# Tuning a nanobody against CheW

The target is CheW from Gammaproteobacteria, a coupling protein in bacterial chemotaxis signalling. The site combines a proline-rich loop, a short helix with the loop that follows it, and a helix near the C-terminus.

Target sequence: MDRRTYKGRQKEKKKVLRRSGKAPVLHCMLVPTEPEPLLLPTSVMAEVIDFQPPRPTEDAPPWLLGEVDWENRQVPVFSFGALINGTEVGDIPKRARIMILKSLTDSTRVPYLGLLMSDLPRPVQIEQSDLVETGDDKKSLGVFSHVRFEKENAIIPDMDRLAHLVTHATFGALPITRLDA

Starting nanobody: QVQLQESGGGLVQAGGSLRLSCATSTHALELYPIAWFRQAPGKEREFVAVLNLGGTNTDYANSVKNRFTISRDNAKNTVYLQMNSLKPEDTAVYYCAAVTGGRRGYRSAGISNWGQGTQVTVSS

A model of the two together, with the target as the first chain:
């Protein structure tokens, strides 16, 4: 069933060789979340830590679990599944971990994010030509694209958008804009 | 603090329809799921429906499934509750709320997130 995909990959390798000699290899992590695992570059990961219950933030959205102490910082922890599809996190999985992510685009206010994982992440090496976009790309909140890799479906998250959402939820309740309406 | 304004309530005969609106503060739909609750006289406020942040997933109380539909218009910062096949037992004040996760749980929403409510009265 994957022969067409394999032949397409070989065609893409031929194109890359014509320009640069070889396709670059991406070092990524498959991160176990709901509804599908996330595919992230290893370079954005600072650390994987054991789950510890975050301290809740008053009036926070359900997807923002609160803050954990890490490296003398208070790091906000969020659930991707609750953000995308759920209204509550639900029970914390037995093998839960927190992945500490670098916020490369909003580093001045929330330099790190904590991502709730249901288990340990899995490292993968990917030639970009082997990554197939799937589904109609309706930009939904926090999703950059849906992809398939080696028969696994995954989500590439919109990290800039996620950092923006976490920052706004952490540092400010929404303005009271209806007081005069 | 998120501010909410309900509208669209009124008097309707059993079997009829109404659409409620919940105007939200700027960006509330960006950060918070929005839910509808209702409170009949002498009863506790009960969950009716919720729309998740992603915009595609909904949840409903069993008593309203297949009769009520929650939706949103992001351009207008408004959430709707379409109520069809109304029954006298649907008579209540309907509230929208921004869902918070803190110590209160998903289905009770934070006290500071309630709207003013809109009365729905279903006559037999």
């Amino acid at each position: 069933m994957d022969r067409r995909t394999y032949k397409g990959r070989q065609k893409e390798k031929k194109k890359v060789l014509r320009r640069s000699g070889k396709a670059p290899v991406l070092h990524c992590m498959l991160v176990p979340t709901e509804p599908e695992p996330l595919l992230l570059p290893t370079s954005v990961m600072a650390e994987v830590i054991d789950f510890q219950p975050p301290r809740p933030t008053e009036d926070a959205p359900p997807w923002l679990l609160g803050e954990v102490d890490w490296e003398n910082r208070q790091v906000p922890v969020f659930s991707f599944g609750a953000l995308i599809n759920g209204t509550e996190v639900g029970d914390i999985p037995k093998r839960a971990r927190i992945m500490i992510l670098k916020s490369l685009t909003d580093s001045t206010r929330v330099p790190y994010l904590g991502l709730l994982m249901s288990d340990l992440p899995r490292p993968v090496q990917i030639e970009q030509s082997d990554l197939v976009e799937t589904g109609d790309d309706k930009k939904s909140l926090g999703v950059f694209s849906h992809v398939r890799f080696e028969k696994e479906n995954a989500i590439i998250p919109d990290m800039d958008r996620l950092a923006h959402l976490v920052t706004h939820a952490t540092f400010g309740a929404l303005p009271i804009t209806r007081l005069d309406a | 603090q998120v501010q909410l304004q309900e509208s669209g309530g009124g008097l309707v005969q059993a079997g009829g329809s109404l659409r409620l609106s919940c105007a939200t503060s700027t960006h509330a739909l960006e950060l918070y799921p929005i839910a509808w609750f209702r409170q009949a006289p002498g009863k506790e406020r009960e969950f009716v429906a919720v729309l998740n942040l992603g915009g595609t997933n909904t949840d409903y109380a069993n008593s309203v499934k297949n009769r009520f539909t929650i939706s949103r218009d992001n351009a207008k910062n408004t959430v709707y509750l379409q109520m069809n096949s109304l029954k006298p037992e649907d008579t209540a004040v309907y509230y929208c709320a921004a869902v918070t996760g803190g110590r209160r749980g998903y289905r009770s929403a934070g006290i500071s997130n309630w709207g003013q409510g809109t009365q729905v009265t279903v006559s037999s």

Nothing here is measured: all structures and effects on binding are computed predictions. Numbering is sequential along each chain, not by an antibody scheme, and residues belong to the nanobody unless marked as the target's. Each mutant is built on and compared with the reference, the best design so far.

## 1. T56G and N113L

Neither T56 in CDR2 nor N113 in CDR3 touches the target steadily. The mutant is flagged as probably tighter than the starting design and becomes the reference.

G56 stays out of contact, while L113 packs against target D59. The pose shifts: H27 meets target H168, E30 hydrogen-bonds to target H164, and N57 loses its bond to the backbone of target N85. Leucine's added packing may help, though the changes are not tested separately.

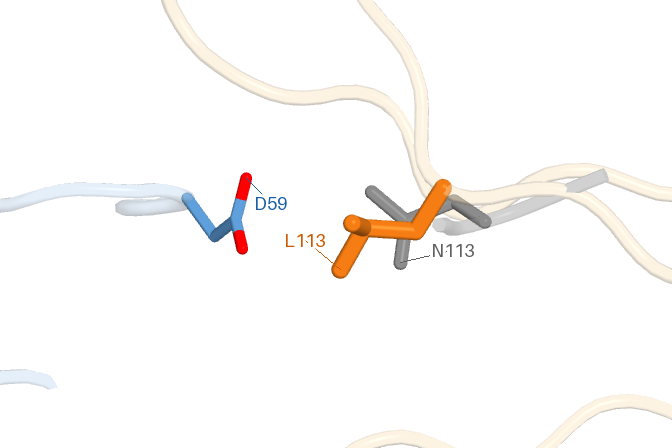
N113L beside target D59, with the old side chain gray, the new one orange and target residues blue. Dashes in these pictures mark polar contacts in a single prediction; the discussion ignores those that don't recur across predictions.

## 2. N57F and G101D

N57 in CDR2 grazes target N85, and G101 in CDR3 forms a backbone-to-backbone hydrogen bond with target A60. The prediction marks this pair as affinity-lowering.

F57 still only grazes, and D101 loses the bond, just brushing target P62. G102 gains a backbone bond to target V89, but N52 leaves target G86. Close backbone pairing at 101 may leave little room for a side chain.

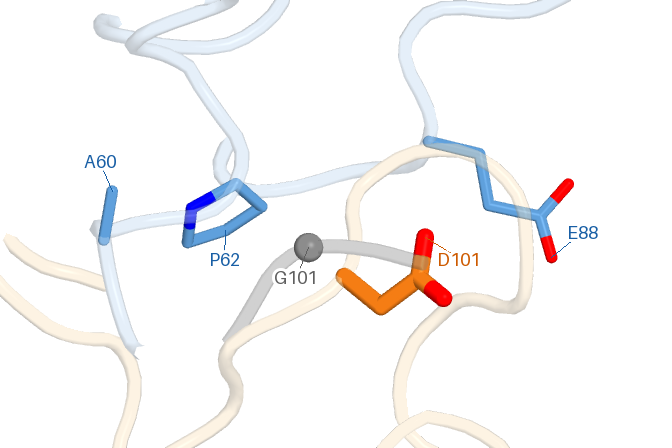
G101D with target A60, P62 and E88.

## 3. G102P and Y106L

In CDR3, G102 lightly touches target E88, and Y106 target G86. For predicted binding, the changes are beneficial, and both join the reference.

Neither new residue makes steady contact, but R104 gains a salt bridge to target D91. Proline restricts the backbone, so it may hold CDR3 in a useful shape.

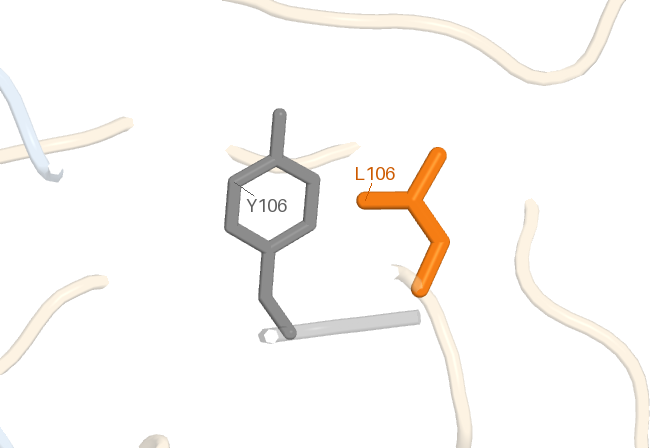
Y106L, with the old binder laid onto the new pose and no target residue close enough to draw.

## 4. L31W and L113M

L31 in CDR1 bonds through its backbone to target W63 and packs on target L165, H168 and A169; L113 rests on target D59. This mutant is predicted to bind far less strongly than the reference.

W31 keeps these contacts except target L165, and M113 still reaches target D59. Tryptophan may be too bulky to sit against the helix as leucine does.

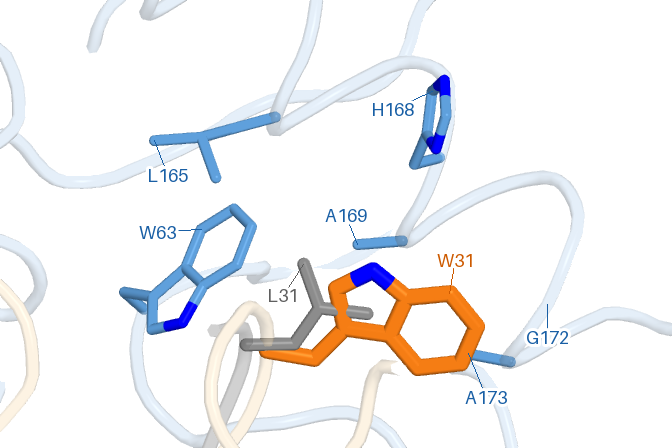
L31W with target W63, L165, H168 and A169.

## 5. R103S and S112A

In CDR3, R103 skims target P62, G86 and E88, while S112 hydrogen-bonds to target D59. The model expects binding to fall.

Neither replacement holds a contact. As the pose shifts, H27 meets target G172 and the R104 salt bridge breaks. Alanine lacks the hydroxyl that bonds to the aspartate, a plausible part of the cost.

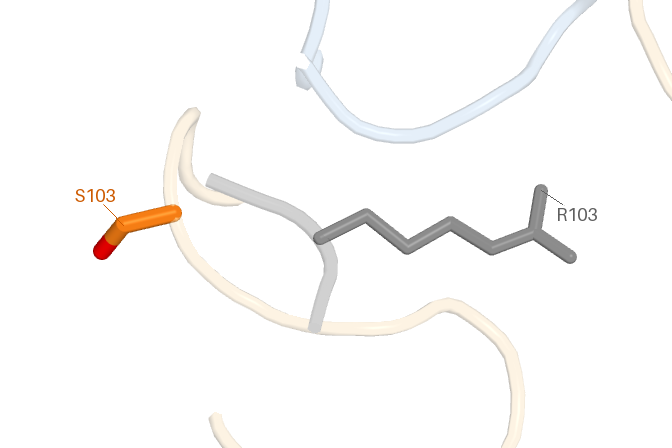
R103S, with the old binder laid onto the new pose and no target residue within drawing range.

## 6. L53Y and N57F

L53 in CDR2 packs on target W63 and L141, and N57 brushes target I84 and N85. The mutant is flagged as probably much looser than the reference.

Y53 keeps target L141 but trades target W63 for L165 and a hydrogen bond to R161. F57 packs on target N85 and G86, and N52 bonds to the backbone of target L83. The added contacts do not explain the result; tyrosine may fit this hydrophobic patch poorly.

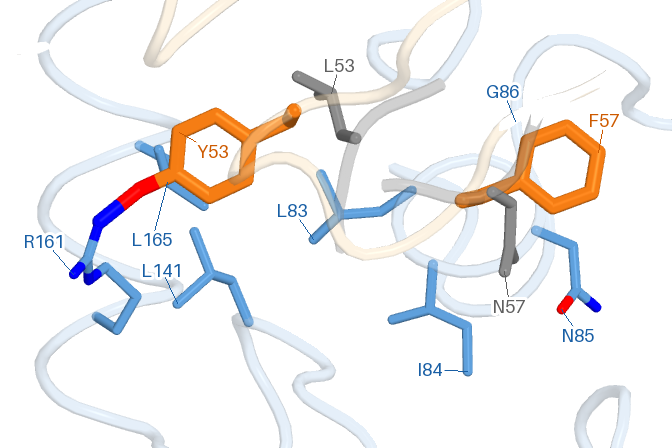
L53Y and N57F with target L83, N85, G86, L141, R161 and L165.

## 7. N57S and G105Y

N57 lies lightly against target I84 and N85, and the backbone of G105 in CDR3 bonds to target E88. These changes are predicted to lower affinity.

S57 only grazes target N85, and Y105 has no steady contact. Glycine may permit a turn that tyrosine resists, costing a bond with nothing in return.

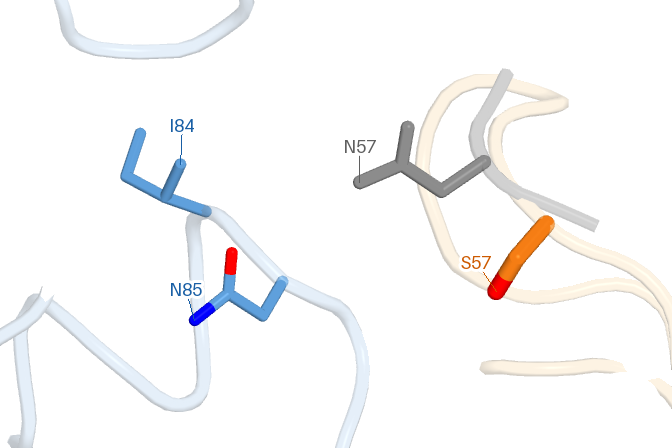
N57S with target I84 and N85.

## 8. L31Y and L113V

L31 contacts target W63, L165, H168 and A169, and L113 packs on target D59. As far as modelled binding goes, the pair is strongly detrimental.

Y31 exchanges target A169 for L174 and P175, and Y32 also reaches target L174. E30 loses target H164 and L165, while the shorter V113 scarcely reaches target D59. A ring at 31 again seems to fit poorly, though position 113 changes in both such mutants.

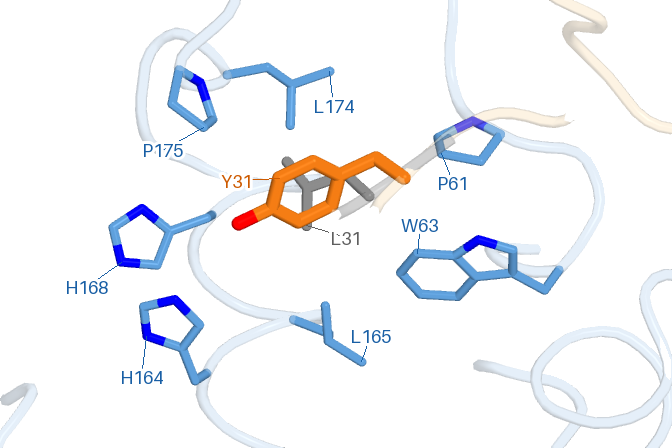
L31Y with target W63, H164, L165, H168, L174 and P175.

## 9. Y32P and G101T

Y32 in CDR1 bonds to the backbone of target D59 and packs on target P61; G101 pairs with target A60. Predicted binding is far weaker than the reference's.

The model cannot place this mutant reliably, so its contacts are unknown. Proline removes the ring and hydroxyl, and threonine may crowd the backbone pairing, so both could loosen the hold on the same target loop.

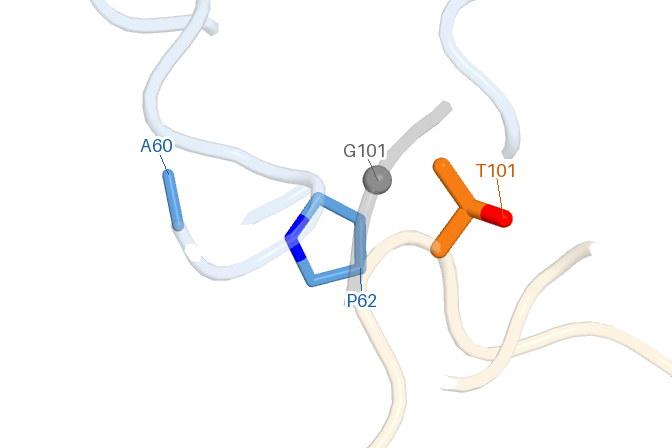
G101T laid onto the earlier design's pose, with target A60 and P62.

## 10. E30W and T100N

E30 in CDR1 forms a salt bridge with target R161, bonds to target H164 and packs on target L165. T100 in CDR3 rests on target D59. The model expects binding to drop sharply.

No dependable pose emerges. Losing the negative charge that complements the arginine is a likely cost, although T100N may contribute.

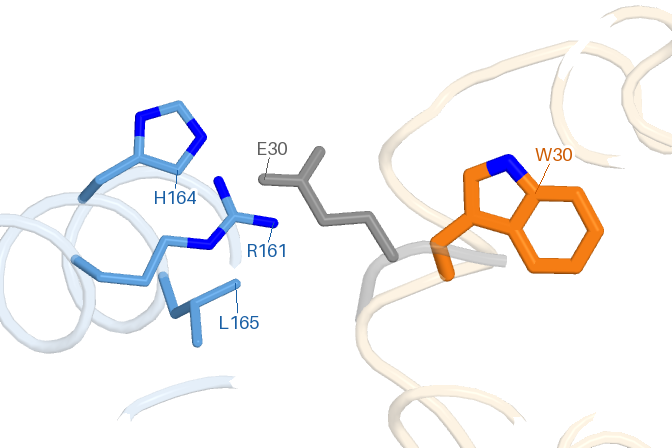
E30W laid onto the earlier design's pose, with target R161, H164 and L165.

## 11. P33Y and R104F

P33 in CDR1 packs on target P62, and R104 forms the salt bridge with target D91. This mutant is flagged as probably far looser.

Its placement is uncertain. Tyrosine may overfill the space beside the target's proline, and phenylalanine cannot form a salt bridge.

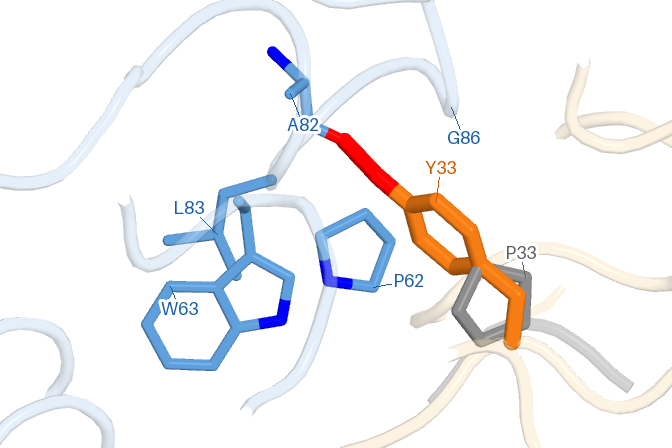
P33Y with target P62, W63, A82, L83 and G86.

## 12. E30R and S112Y

E30 engages target R161, H164 and L165, while S112 bonds to target D59. The prediction labels the pair strongly affinity-lowering.

Again the model settles on no trustworthy pose. Arginine at 30 could repel target R161, and tyrosine is probably too long to reproduce serine's bond.

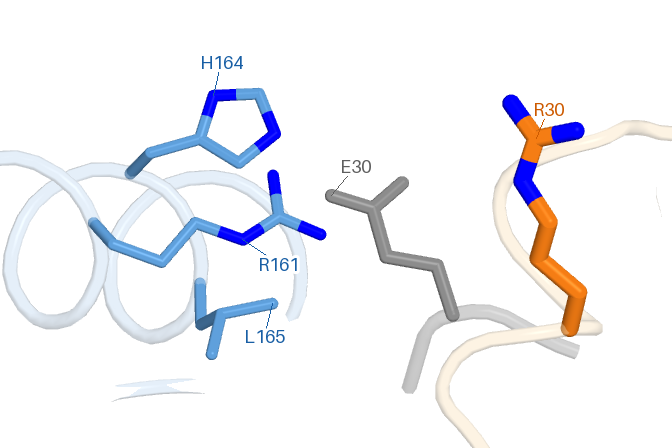
E30R laid onto the earlier design's pose, with target R161, H164 and L165.

## 13. L53Y and R103K

L53 sits on target W63 and L141, and R103 skims target P62, G86 and E88. In the prediction, these changes are very detrimental to binding.

The pose shifts, with Y53 on target L83 and L141 and K103 just touching target E88. Both L53Y mutants lose the packing on target W63 despite different partner changes, which casts suspicion on tyrosine.

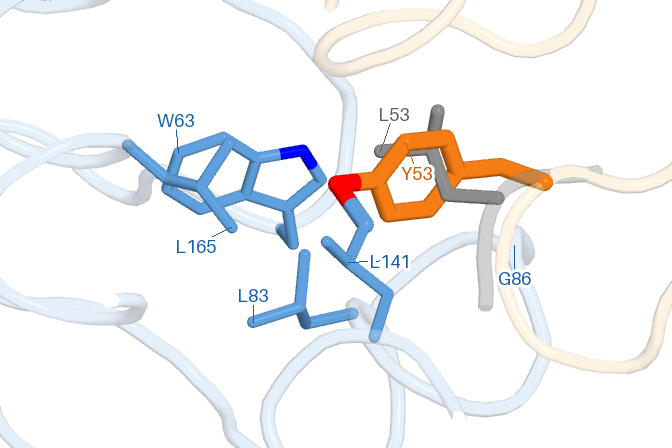
L53Y with target W63, L83, G86, L141 and L165.

## 14. E30W and G101L

E30 holds target R161, H164 and L165, and G101 pairs with the backbone of target A60. The mutant is expected to bind much less strongly than the reference.

W30 moves to target I176 and L179, L101 merely brushes target A60 and P62, and N52 meets target N85. The new packing apparently cannot replace the lost polar bonds.

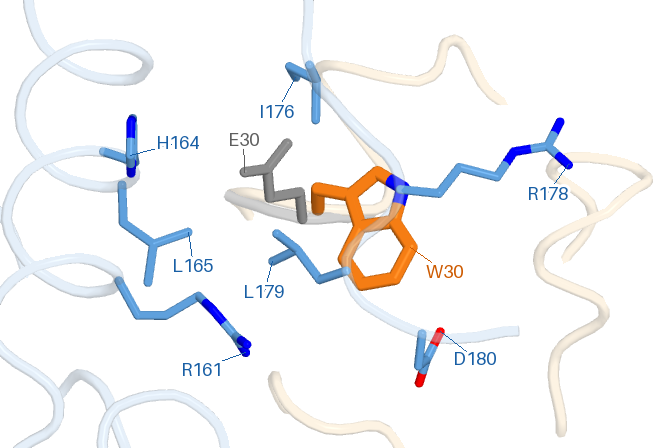
E30W with target R161, H164, L165, I176 and L179.

## 15. R103G and I111S

R103 only skims target P62, G86 and E88, and I111 in CDR3 has no steady contact. The model expects binding to rise, and this mutant becomes the reference.

G103 pairs backbone to backbone with target P62 and V89, while S111 makes no steady contact. In the shifted pose, P102 packs on target P56, N57 packs on target N85, and N52 leaves target G86 to bond with the backbone of target L83. R104 loses its salt bridge and G105 its bond to target E88. Glycine probably permits a closer approach than serine or lysine does, though I111S may share the credit.

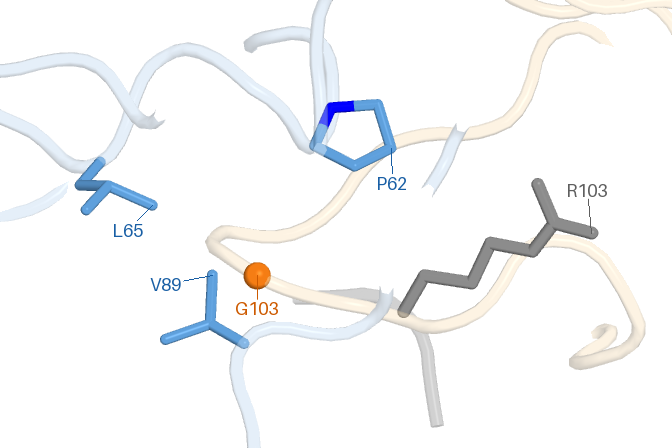
R103G, with the old binder laid onto the new pose, beside target P62, L65 and V89.

## 16. L53N and T100G

L53 now packs on target W63 and L83, and T100 on target D59. The pair is flagged as probably much looser than the reference.

N53 only grazes the hydrophobic patch, and G100 brushes target A60 and P62. H27 gains target H168, but N52 loses its bond to target L83, and both V99 and G103 lose their hold on target P62. Polar asparagine seems a poor substitute for leucine, and glycine has no side chain to pack.

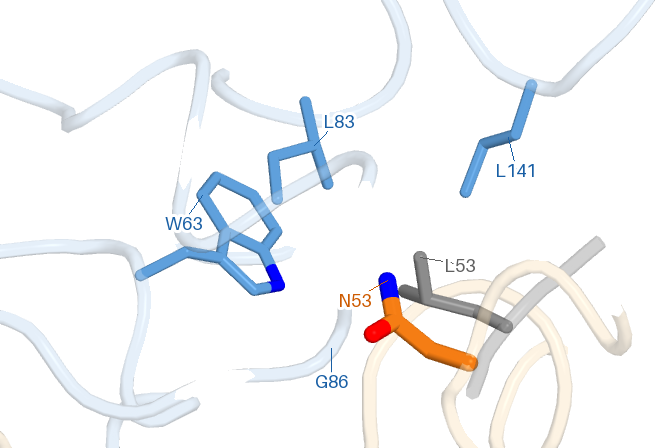
L53N with target W63, L83, G86 and L141.

## 17. N52L and L106Y

N52 in CDR2 bonds to the backbone of target L83 and I84, and L106 packs on target G86. These changes are predicted to lower affinity.

L52 packs on target G86, which Y106 only grazes. The pose shifts and H27 meets target H168, but L53 leaves target W63, and N57 loses its packing and backbone bond at target N85. Leucine's side chain cannot hydrogen-bond, which probably unsettles CDR2.

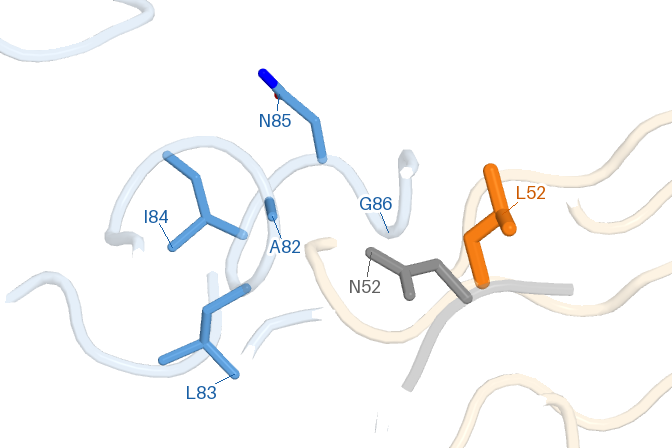
N52L with target A82, L83, I84, N85 and G86.

## The best design and what CheW wants

Mutant 15 is the best overall, carrying T56G, G102P, R103G, Y106L, I111S and N113L. It has a confidently modelled interface and is predicted to bind far better than the starting design.

Final nanobody: QVQLQESGGGLVQAGGSLRLSCATSTHALELYPIAWFRQAPGKEREFVAVLNLGGGNTDYANSVKNRFTISRDNAKNTVYLQMNSLKPEDTAVYYCAAVTGPGRGLRSAGSSLWGQGTQVTVSS

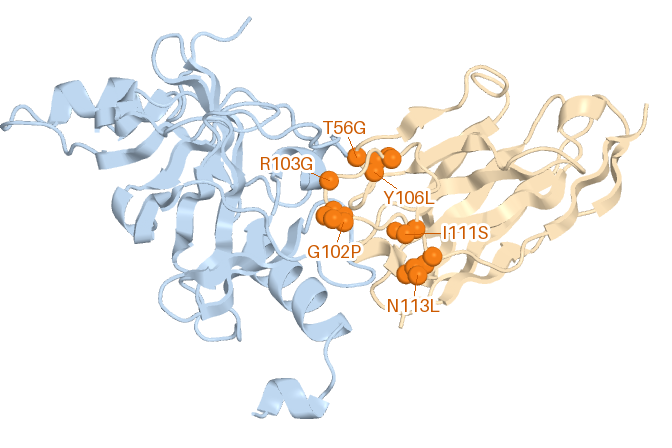
The final complex, with the target pale blue, the binder pale orange and side chains that differ from the start as orange spheres.

Because changes come in pairs, preferences at single positions are inferences. In CDR1, the predictions favor acidic E30 facing target R161 and H164, leucine at 31 against the helix at target L165, H168 and A169, and Y32 and P33 on target P61 and P62. In CDR2, they favor leucine at 53 on target W63 and L83, with asparagines at 52 and 57 bonding to the backbone from target L83 to N85.

In CDR3, they favor a glycine-proline-glycine stretch at 101 to 103, whose glycines pair with the backbone of target A60, P62 and V89. T100 and L113 pack on target D59, with serine retained at 112, and L106 rests on target G86.

The predictions disfavor aromatic rings at 31, 33 and 53, a polar residue at 53, losing the acid at 30, and any of the side chains tried at 101. Overall, this site appears to reward close backbone pairing and moderately sized hydrophobic side chains over added bulk.